# Reshaping a nanobody against FliW

A phenylalanine on a loop of the flagellar assembly factor FliW, from Syntrophobacteraceae, was the landmark of this binding site. Around it lay nonpolar strand residues, a histidine and several arginines, offering a nanobody both greasy surface and polar partners. All structures here were computed, and the effect of each swap on binding was judged from a modelled interface rather than measured.

Target sequence: MQIQTSRFGLLNLEETTFICFPWGIPGFENLKRYVLLQHRDGPFQWLQAVDDPDVAFVVCPPEVVGVLYRIGSDQGKPIRVEKAEDLAVFVLVSFDRAGKNIRAHLRSPLLVNAATREGYQWILDAEDLPKVTVPAPQKEPGKTSTP

Starting nanobody: EVQLVESGGGLVQAGDSLRLSCTASGRTDDDYITAWFRQAPGKEREFVSVIDLLDGITDYADSVRGRFSISADSAKNTVYLQMNSLKPEDTAVYYCAVGPSYLWDYAFRPSIYAHWGQGTQVTVSS

Computed backbone of the complex, before any changes:
Amino acid sequence: MQIQTSRFGLLNLEETTFICFPWGIPGFENLKRYVLLQHRDGPFQWLQAVDDPDVAFVVCPPEVVGVLYRIGSDQGKPIRVEKAEDLAVFVLVSFDRAGKNIRAHLRSPLLVNAATREGYQWILDAEDLPKVTVPAPQKEPGKTSTP
Amino acid sequence: EVQLVESGGGLVQAGDSLRLSCTASGRTDDDYITAWFRQAPGKEREFVSVIDLLDGITDYADSVRGRFSISADSAKNTVYLQMNSLKPEDTAVYYCAVGPSYLWDYAFRPSIYAHWGQGTQVTVSS
Repeated sequence: MQIQTSRFGLLNLEETTFICFPWGIPGFENLKRYVLLQHRDGPFQWLQAVDDPDVAFVVCPPEVVGVLYRIGSDQGKPIRVEKAEDLAVFVLVSFDRAGKNIRAHLRSPLLVNAATREGYQWILDAEDLPKVTVPAPQKEPGKTSTP
Repeated sequence: EVQLVESGGGLVQAGDSLRLSCTASGRTDDDYITAWFRQAPGKEREFVSVIDLLDGITDYADSVRGRFSISADSAKNTVYLQMNSLKPEDTAVYYCAVGPSYLWDYAFRPSIYAHWGQGTQVTVSS
């Protein structure tokens, strides 16, 4: 299938790579189909709207920005998650004008079921905010740097 | 749950200045952009200005650039629009709106804003 994009030109992609957002992403509720495109260098990807050439979001895995989400089984139900390993989490990010610093939007991750290829944006309540991951030194037990 | 209240509108003469205020309640973080839009009778709602509350970066419609200035006072949960050198064509109802900061590149689109104020009238007589 051919996809028009303002950033990448005309792409020829398999529909099996599309991710369906049945409720869209807030602000773009009418855009249901997205595709992840590889960002050239680094851990970031573009979540490109299939049906709007101008709409794309920069995303990354939570570990890239040093956070861990606690996700209960209720959060996977809207997208029919059956196995924990099928649930993928993406953090929306933006870059400052110089392109040197990232800003992670931690309260609004995207949840994607890799098996069903469905996703939605989870808007967190304050008690659901992600834990900042302590760097995992993977050192011998008995070091004082871990609880 | 976010509620926005605009104030500061009024009737002024061409060349005058006004400052509009948009006070927000119910916000839980500063991961928002706040924008001003305006709507004159019989016209579409048009983008005026936007500020990212976290880093203070701003943008303006070309029709107001250099005359209008947007700013924020986070301690008061208030965004201001300073309007200088007002012209009769600035006559409109002015609305503030908030939306997610990750939609900055789409800030000119009214559709990205989930919460809107009720508007404040600005009338500029010649």

Numbering runs sequentially along each chain, not by an antibody scheme. In the starting model, the binder's CDR3 loop gathered Leu103, Tyr106, Arg109 and Ile112 around that landmark, target Phe28. Aspartates in CDR1 and CDR2 paired with target Arg103 and Arg107. Each mutant was made from the best design so far, the incumbent, and compared with it.

## CDR3 across the strands and around Phe28

The first mutant combined three CDR3 swaps, tyrosine 102 to histidine, arginine 109 to methionine and serine 111 to aspartate, and its predicted affinity was far lower. Tyr102 had rested against target Leu92, His105, Ser108 and Gln121, hydrogen bonding to the last. Arg109 had leaned on target Phe28 and paired with target Asp52, while Ser111 only grazed target Gly27. The mutant could not be placed reliably, and no single swap could be blamed.

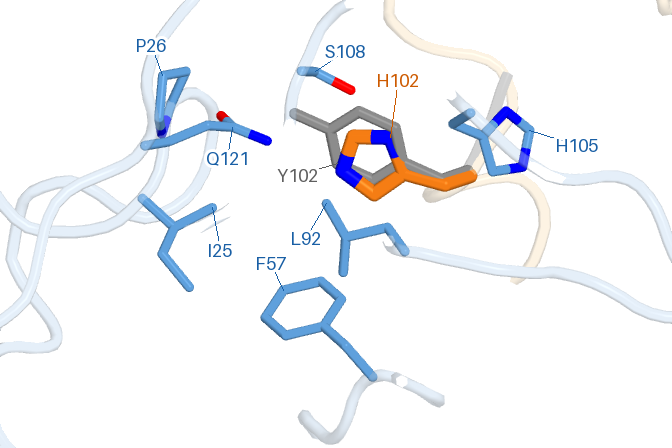
Tyrosine 102 to histidine, overlaid on the earlier pose, with the old side chain gray, the new one orange and target residues including Leu92, His105 and Gln121 blue. Each close-up shows one of several predicted models, with close polar atoms joined by dashes; some don't hold up in repeat predictions, and the text doesn't count them.

Changing arginine 109 to tryptophan was expected to give a weaker binder. Arginine had offered a flexible stem to target Phe28 and a charged tip to target Asp52. A broad, rigid ring may have fitted that space poorly, though the mutant's structure was too uncertain to tell.

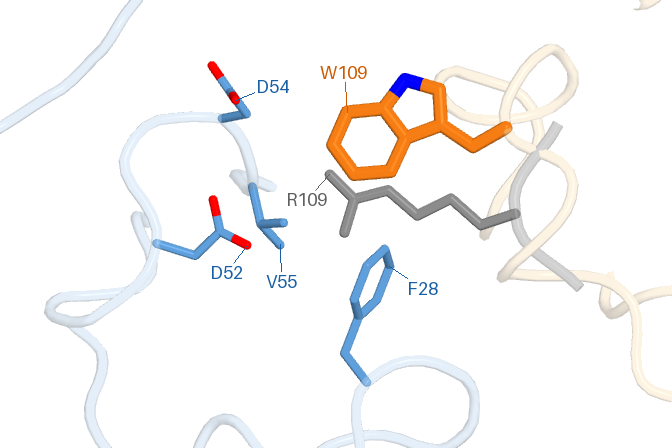
Arginine 109 to tryptophan, beside target Phe28, Asp52, Asp54 and Val55.

Tyrosine 102 to threonine came out behind in the prediction. Threonine kept a hydroxyl, but on a short, branched side chain that probably could neither cover target Leu92 and His105 nor reach Gln121. No dependable binding mode emerged, and the starting design remained the incumbent.

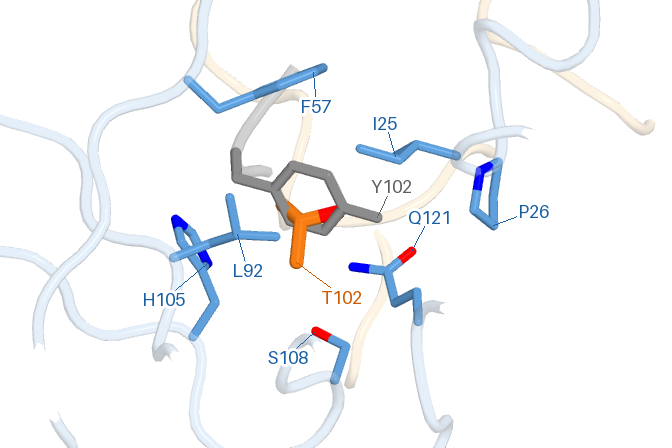
Tyrosine 102 to threonine, among target residues including Leu92, His105, Ser108 and Gln121.

## The Pro26 and Ile123 patch and the charged rim

With proline 100 to tyrosine, predicted affinity was much higher. This CDR3 proline had made no lasting contact with FliW, whereas tyrosine lay against target Pro26 and Ile123. Aromatic rings pack well on proline and aliphatic side chains, so covering this unused patch was the likely benefit. Binder Ile112 also gained contact with target Gly27, while binder Arg27 came near the similarly charged target Arg107. This mutant became the incumbent.

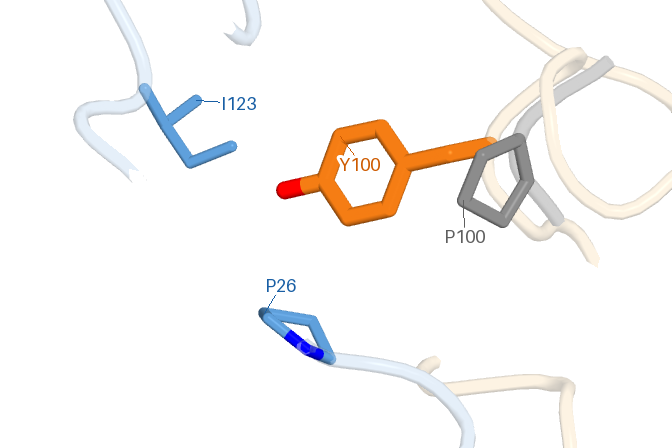
Proline 100 to tyrosine, with target Pro26 and Ile123.

Swapping tyrosine 100 to serine was predicted to destabilize the complex greatly. Serine made no steady contact with target Pro26 or Ile123, and the accompanying changes at binder Ile112 and Arg27 disappeared. The comparison suggested that the earlier gain came from adding the ring, and that merely freeing the backbone from proline was not enough.

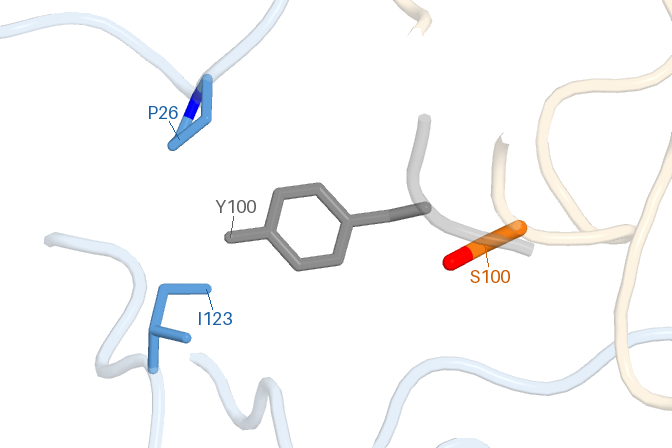
Tyrosine 100 to serine, with target Pro26 and Ile123.

In CDR1, aspartate 29 to serine left predicted affinity about the same. Packing and a salt bridge with target Arg107 gave way to a hydrogen bond, and binder Asp31 lost its bond to target His105. Meanwhile, binder Asp30 formed a salt bridge with Arg107, and binder Arg27 formed one with target Asp125. Neighboring charges apparently compensated, and the swap was not carried forward.

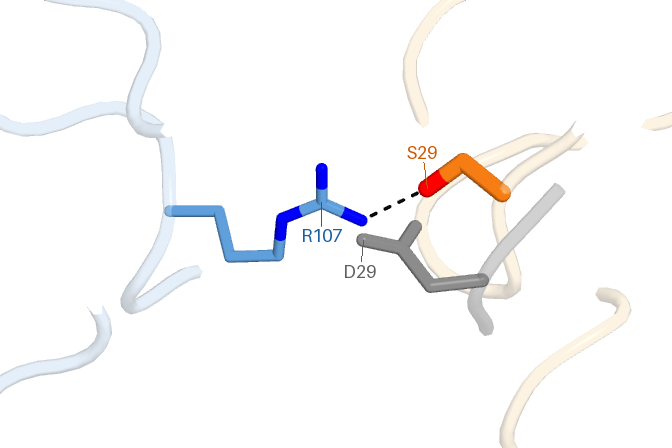
Aspartate 29 to serine, next to target Arg107.

## The Phe28 loop and the neighboring strands

A mutant carrying leucine 54 to isoleucine, tyrosine 100 to glutamate and tyrosine 106 to valine fell far behind in the prediction. Leu54, in CDR2, had touched target Arg103, and Tyr100 had covered target Pro26 and Ile123. Tyr106 had lain against target Phe28 and Val55 while hydrogen bonding to target Arg7 and the backbone of Asp54 and Ala56. Losing either ring could have been costly, but the swaps were not separable and the new contacts were uncertain.

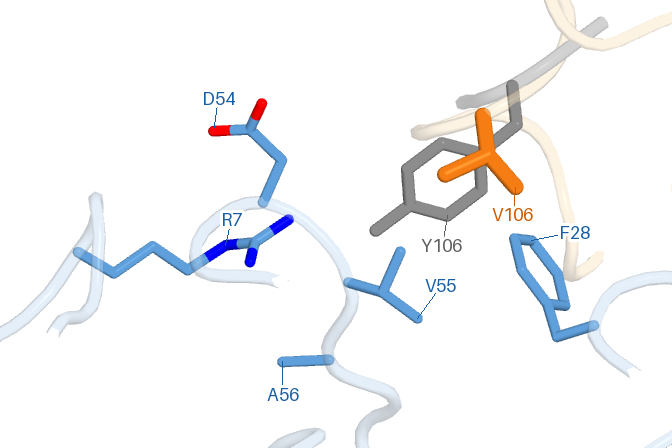
Tyrosine 106 to valine, with target Arg7, Phe28, Asp54, Val55 and Ala56.

Isoleucine 112 to valine was expected to make a stronger binder. Although one carbon smaller, valine still met target Gly27 and Phe28. Nearby, binder Leu103 gained contact with target Gly27 and lost it with target Phe57. The trim may have let CDR3 settle more comfortably against the loop, though the contacts offered no clear explanation. Val112 joined Tyr100 in the incumbent.

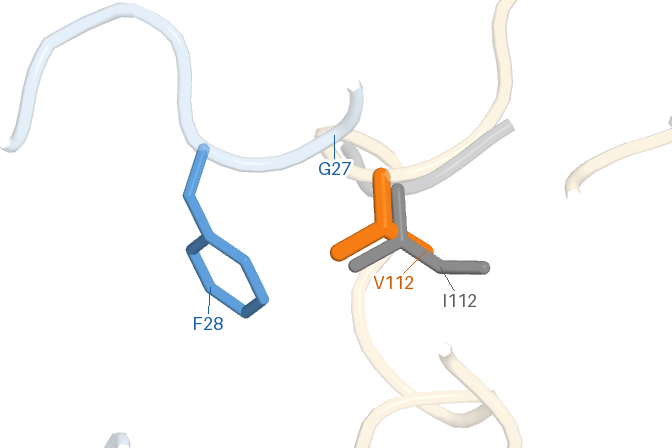
Isoleucine 112 to valine, beside target Gly27 and Phe28.

Predicted affinity was lower for tyrosine 102 to tryptophan. In the incumbent, Tyr102 sat among target Ile25, Phe57, Leu92, His105, Ser108 and Gln121, hydrogen bonding to Gln121 and the Pro26 backbone. Tryptophan kept most of the packing and traded Ile25 for Ile123, but lost those hydrogen bonds. Binder Leu103 also shifted from target Gly27 back to Phe57. Taken with the threonine result, this implied that the pocket favored a ring and a well-placed hydroxyl together.

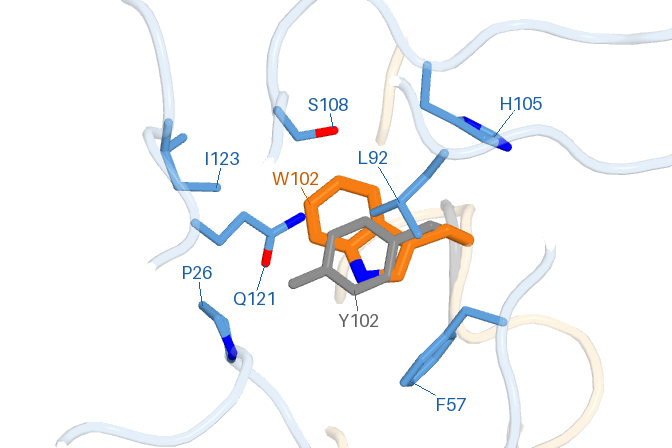
Tyrosine 102 to tryptophan, among target residues including Pro26, Phe57, Gln121 and Ile123.

Together, aspartate 52 to serine, tyrosine 102 to lysine and leucine 103 to glutamate were predicted to destabilize the complex severely. Binder Asp52 had formed a salt bridge with target Arg103, Tyr102 had filled its pocket, and Leu103 had covered target Gly27 and Phe28. Placing charges on largely nonpolar surface was a plausible cause, since charged groups shed water reluctantly, but there was no trustworthy structure to check.

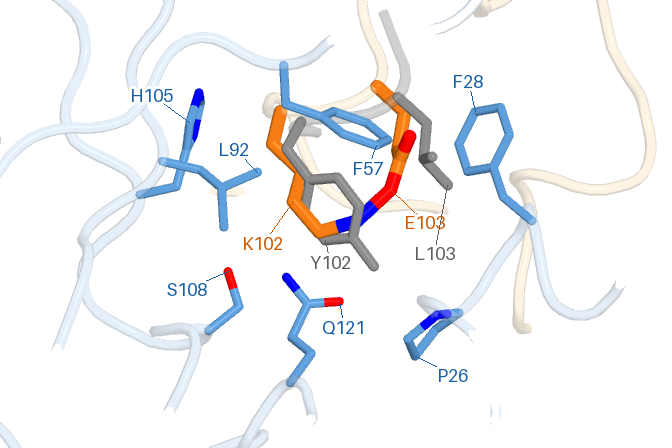
Tyrosine 102 to lysine and leucine 103 to glutamate, with target residues including Phe28, Phe57, Leu92 and Gln121.

The tyrosine 106 to arginine mutant was expected to be a much weaker binder. Tyrosine had combined packing on target Phe28 and Val55 with hydrogen bonds to target Arg7 and the nearby backbone. Arginine lacked the ring and would have brought positive charge toward Arg7. Either might have hurt, although its position remained unresolved.

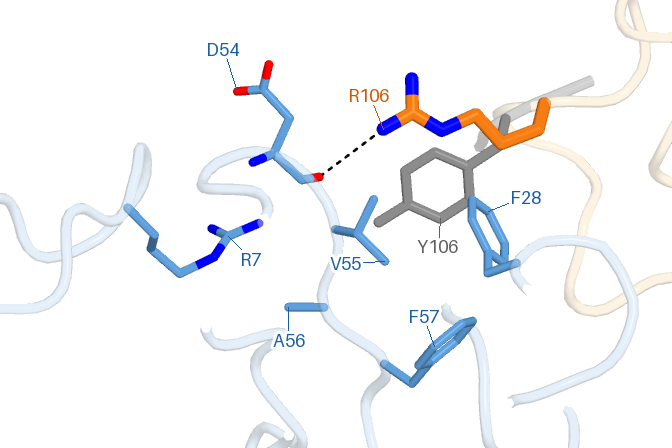
Tyrosine 106 to arginine, with target residues including Arg7, Phe28 and Val55.

## The Arg103 and Arg107 rim and the CDR3 contacts

Aspartate 31 to asparagine, aspartate 52 to glycine and serine 111 to leucine, made together, came out ahead in the prediction. Both aspartates had formed salt bridges with target Arg103. Asn31 instead lay against target Arg107 and hydrogen bonded to target Ser108, while Gly52 had no lasting contact. Leu111, like the serine before it, only brushed target Gly27.

Elsewhere, binder Ile57 replaced Leu54 against target Arg103, and binder Tyr106 reached target Phe57. Binder Asp29 stopped packing against Arg107, and binder Ser101 lost a hydrogen bond to Arg103. Thinning the cluster of acidic side chains may have allowed a better arrangement, but no swap could be credited alone. All three passed into the incumbent.

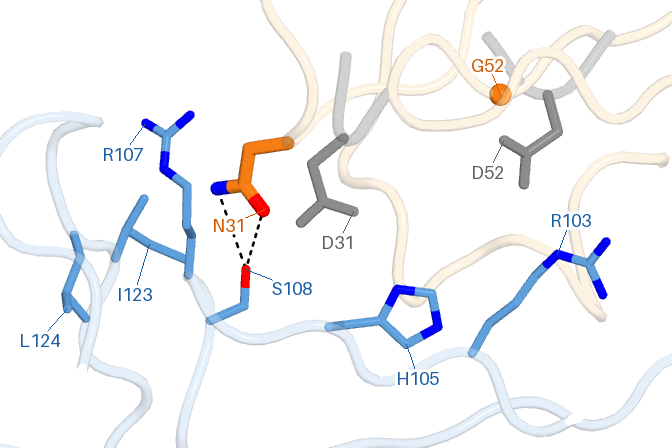
Aspartate 31 to asparagine and aspartate 52 to glycine, with target residues including Arg103, Arg107 and Ser108.

Tyrosine 100 to lysine lowered predicted affinity sharply. The ring had covered target Pro26 and Ile123, and the mutant had no reliable placement. Lysine is long but flexible and charged, so this result, like that for serine, pointed to a need for a broad, largely nonpolar face.

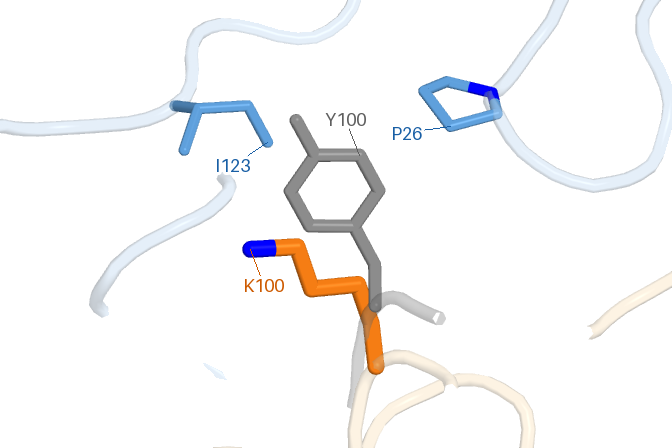
Tyrosine 100 to lysine, with target Pro26 and Ile123.

Combining aspartate 30 to asparagine, tyrosine 106 to isoleucine and leucine 111 to isoleucine was expected to give a far weaker binder. Asp30 had by now paired with target Arg107, while Leu111 scarcely met the target. Tyr106 had contacted target Phe28, Val55 and Phe57 and made hydrogen bonds that an isoleucine side chain cannot. That loss was a reasonable suspect, but the grouped swaps and an uncertain structure left the cause open.

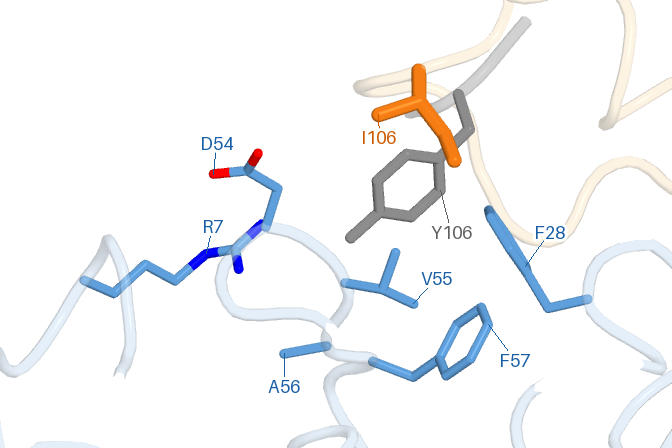
Tyrosine 106 to isoleucine, overlaid on the earlier pose, with target residues including Arg7, Phe28, Val55 and Phe57.

The prediction put arginine 109 to tyrosine far behind the incumbent. At this stage Arg109 only skimmed target Phe28, Asp54 and Val55, and the mutant could not be positioned with confidence, so the contacts did not explain so large a loss. Since tryptophan had also fared poorly, aromatic bulk here may have disturbed the shape of CDR3.

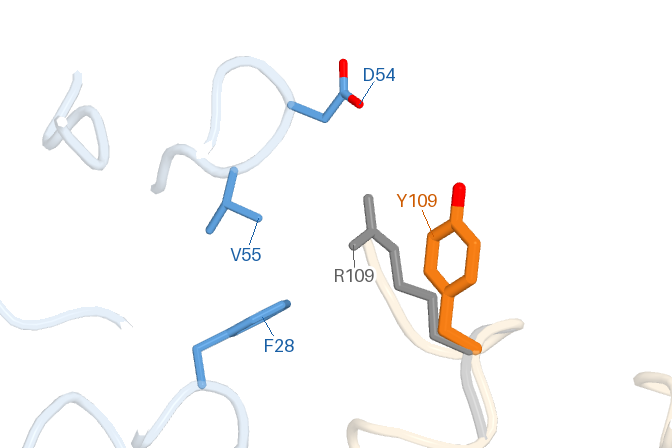
Arginine 109 to tyrosine, overlaid on the earlier pose, with target Phe28, Asp54 and Val55.

Serine 101 to leucine was predicted to destabilize the complex. Serine's hydrogen bond to target His105 became a packing contact, and binder Trp104 newly touched target Arg103. The extra nonpolar contact apparently did not repay the loss of a small polar partner for the histidine.

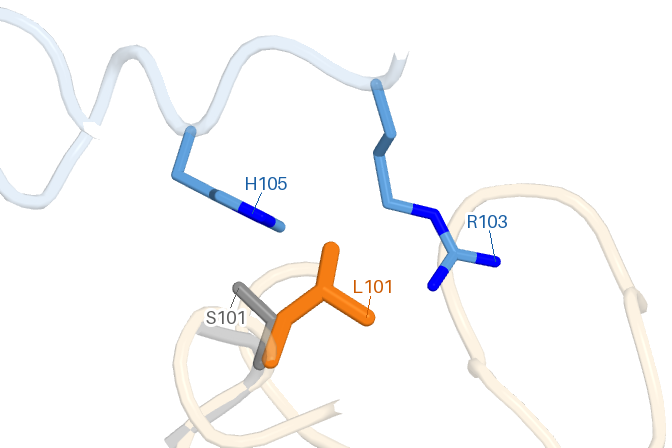
Serine 101 to leucine, beside target Arg103 and His105.

For leucine 103 to histidine, predicted affinity was much lower. Leucine had nestled against target Gly27 and Phe28. A flat, polar imidazole probably suited that surface less well than a branched hydrocarbon, though no convincing arrangement was found for the mutant.

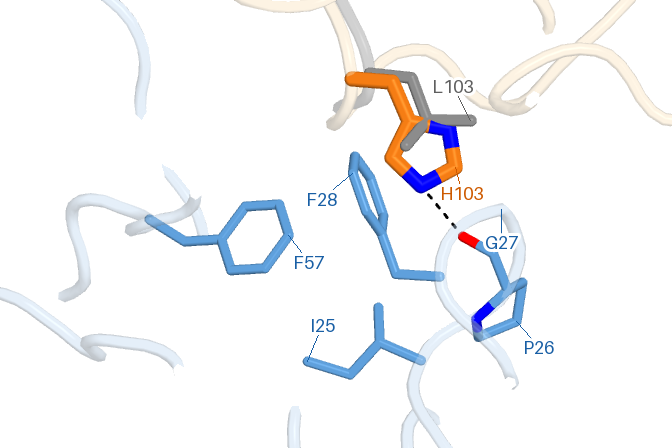
Leucine 103 to histidine, with target Ile25, Pro26, Gly27, Phe28 and Phe57.

A mutant with isoleucine 57 to leucine, tyrosine 102 to tryptophan and leucine 103 to tryptophan came out far behind in the prediction. Ile57 had rested on target Arg103, Tyr102 had bonded to target Pro26 and Gln121, and Leu103 had covered target Gly27 and Phe28. Trp102 alone had been unfavorable in an earlier incumbent, and adjacent tryptophans may have crowded the site. With no reliable structure, each swap's share was unknown.

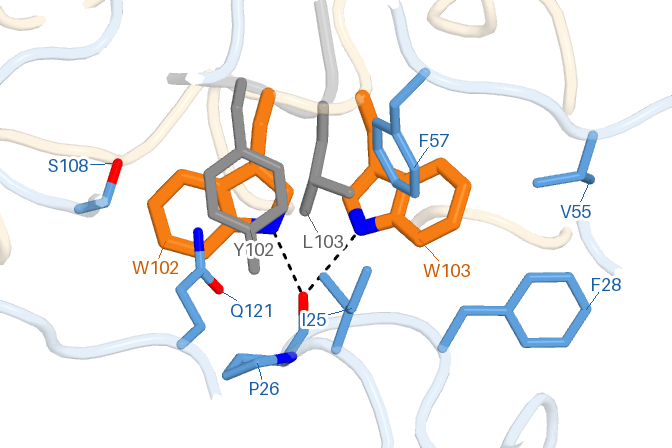
Tyrosine 102 to tryptophan and leucine 103 to tryptophan, with target residues including Pro26, Phe28, Phe57 and Gln121.

## The whole interface

The best design overall carried proline 100 to tyrosine, isoleucine 112 to valine, aspartate 31 to asparagine, aspartate 52 to glycine and serine 111 to leucine. Its interface was modelled with confidence, and its predicted affinity was far higher than that of the starting nanobody.

Final sequence: EVQLVESGGGLVQAGDSLRLSCTASGRTDDNYITAWFRQAPGKEREFVSVIGLLDGITDYADSVRGRFSISADSAKNTVYLQMNSLKPEDTAVYYCAVGYSYLWDYAFRPLVYAHWGQGTQVTVSS

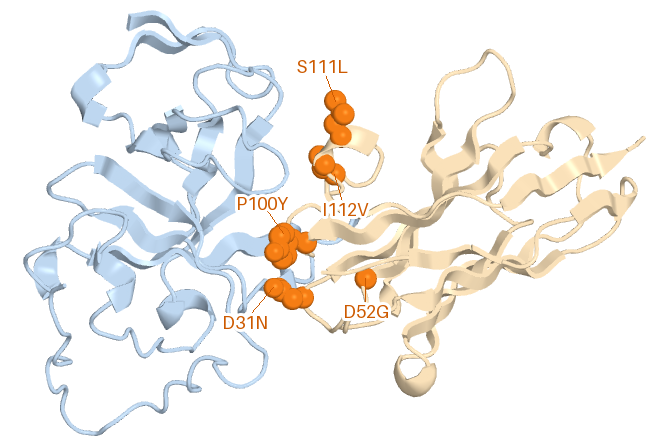
The final complex, with the target pale blue, the binder pale orange and the side chains that differ from the start as orange spheres.

The predictions favored a binder anchored by CDR3 tyrosines. Tyr100 covered target Pro26 and Ile123, Tyr102 filled the pocket by target Leu92 and Gln121, and Tyr106 joined packing on target Phe28 with hydrogen bonds to Arg7 and the target backbone. Around them, the preferred side chains were modest and aliphatic at binder positions 103 and 112, small and hydrogen bonding at 101, and arginine rather than an aromatic at 109.

The charged rim appeared more adaptable. Binder Asp29 and Asp30 paired with target Arg107, binder Asn31 bonded to target Ser108, and binder Asp55 and Ile57 engaged target Arg103, but not every salt bridge needed preserving. What the predictions discouraged was replacing any of the anchoring tyrosines, even with tryptophan at 102, adding greasy bulk at 101, or setting polar or charged side chains against the nonpolar surface around target Pro26 and Phe28.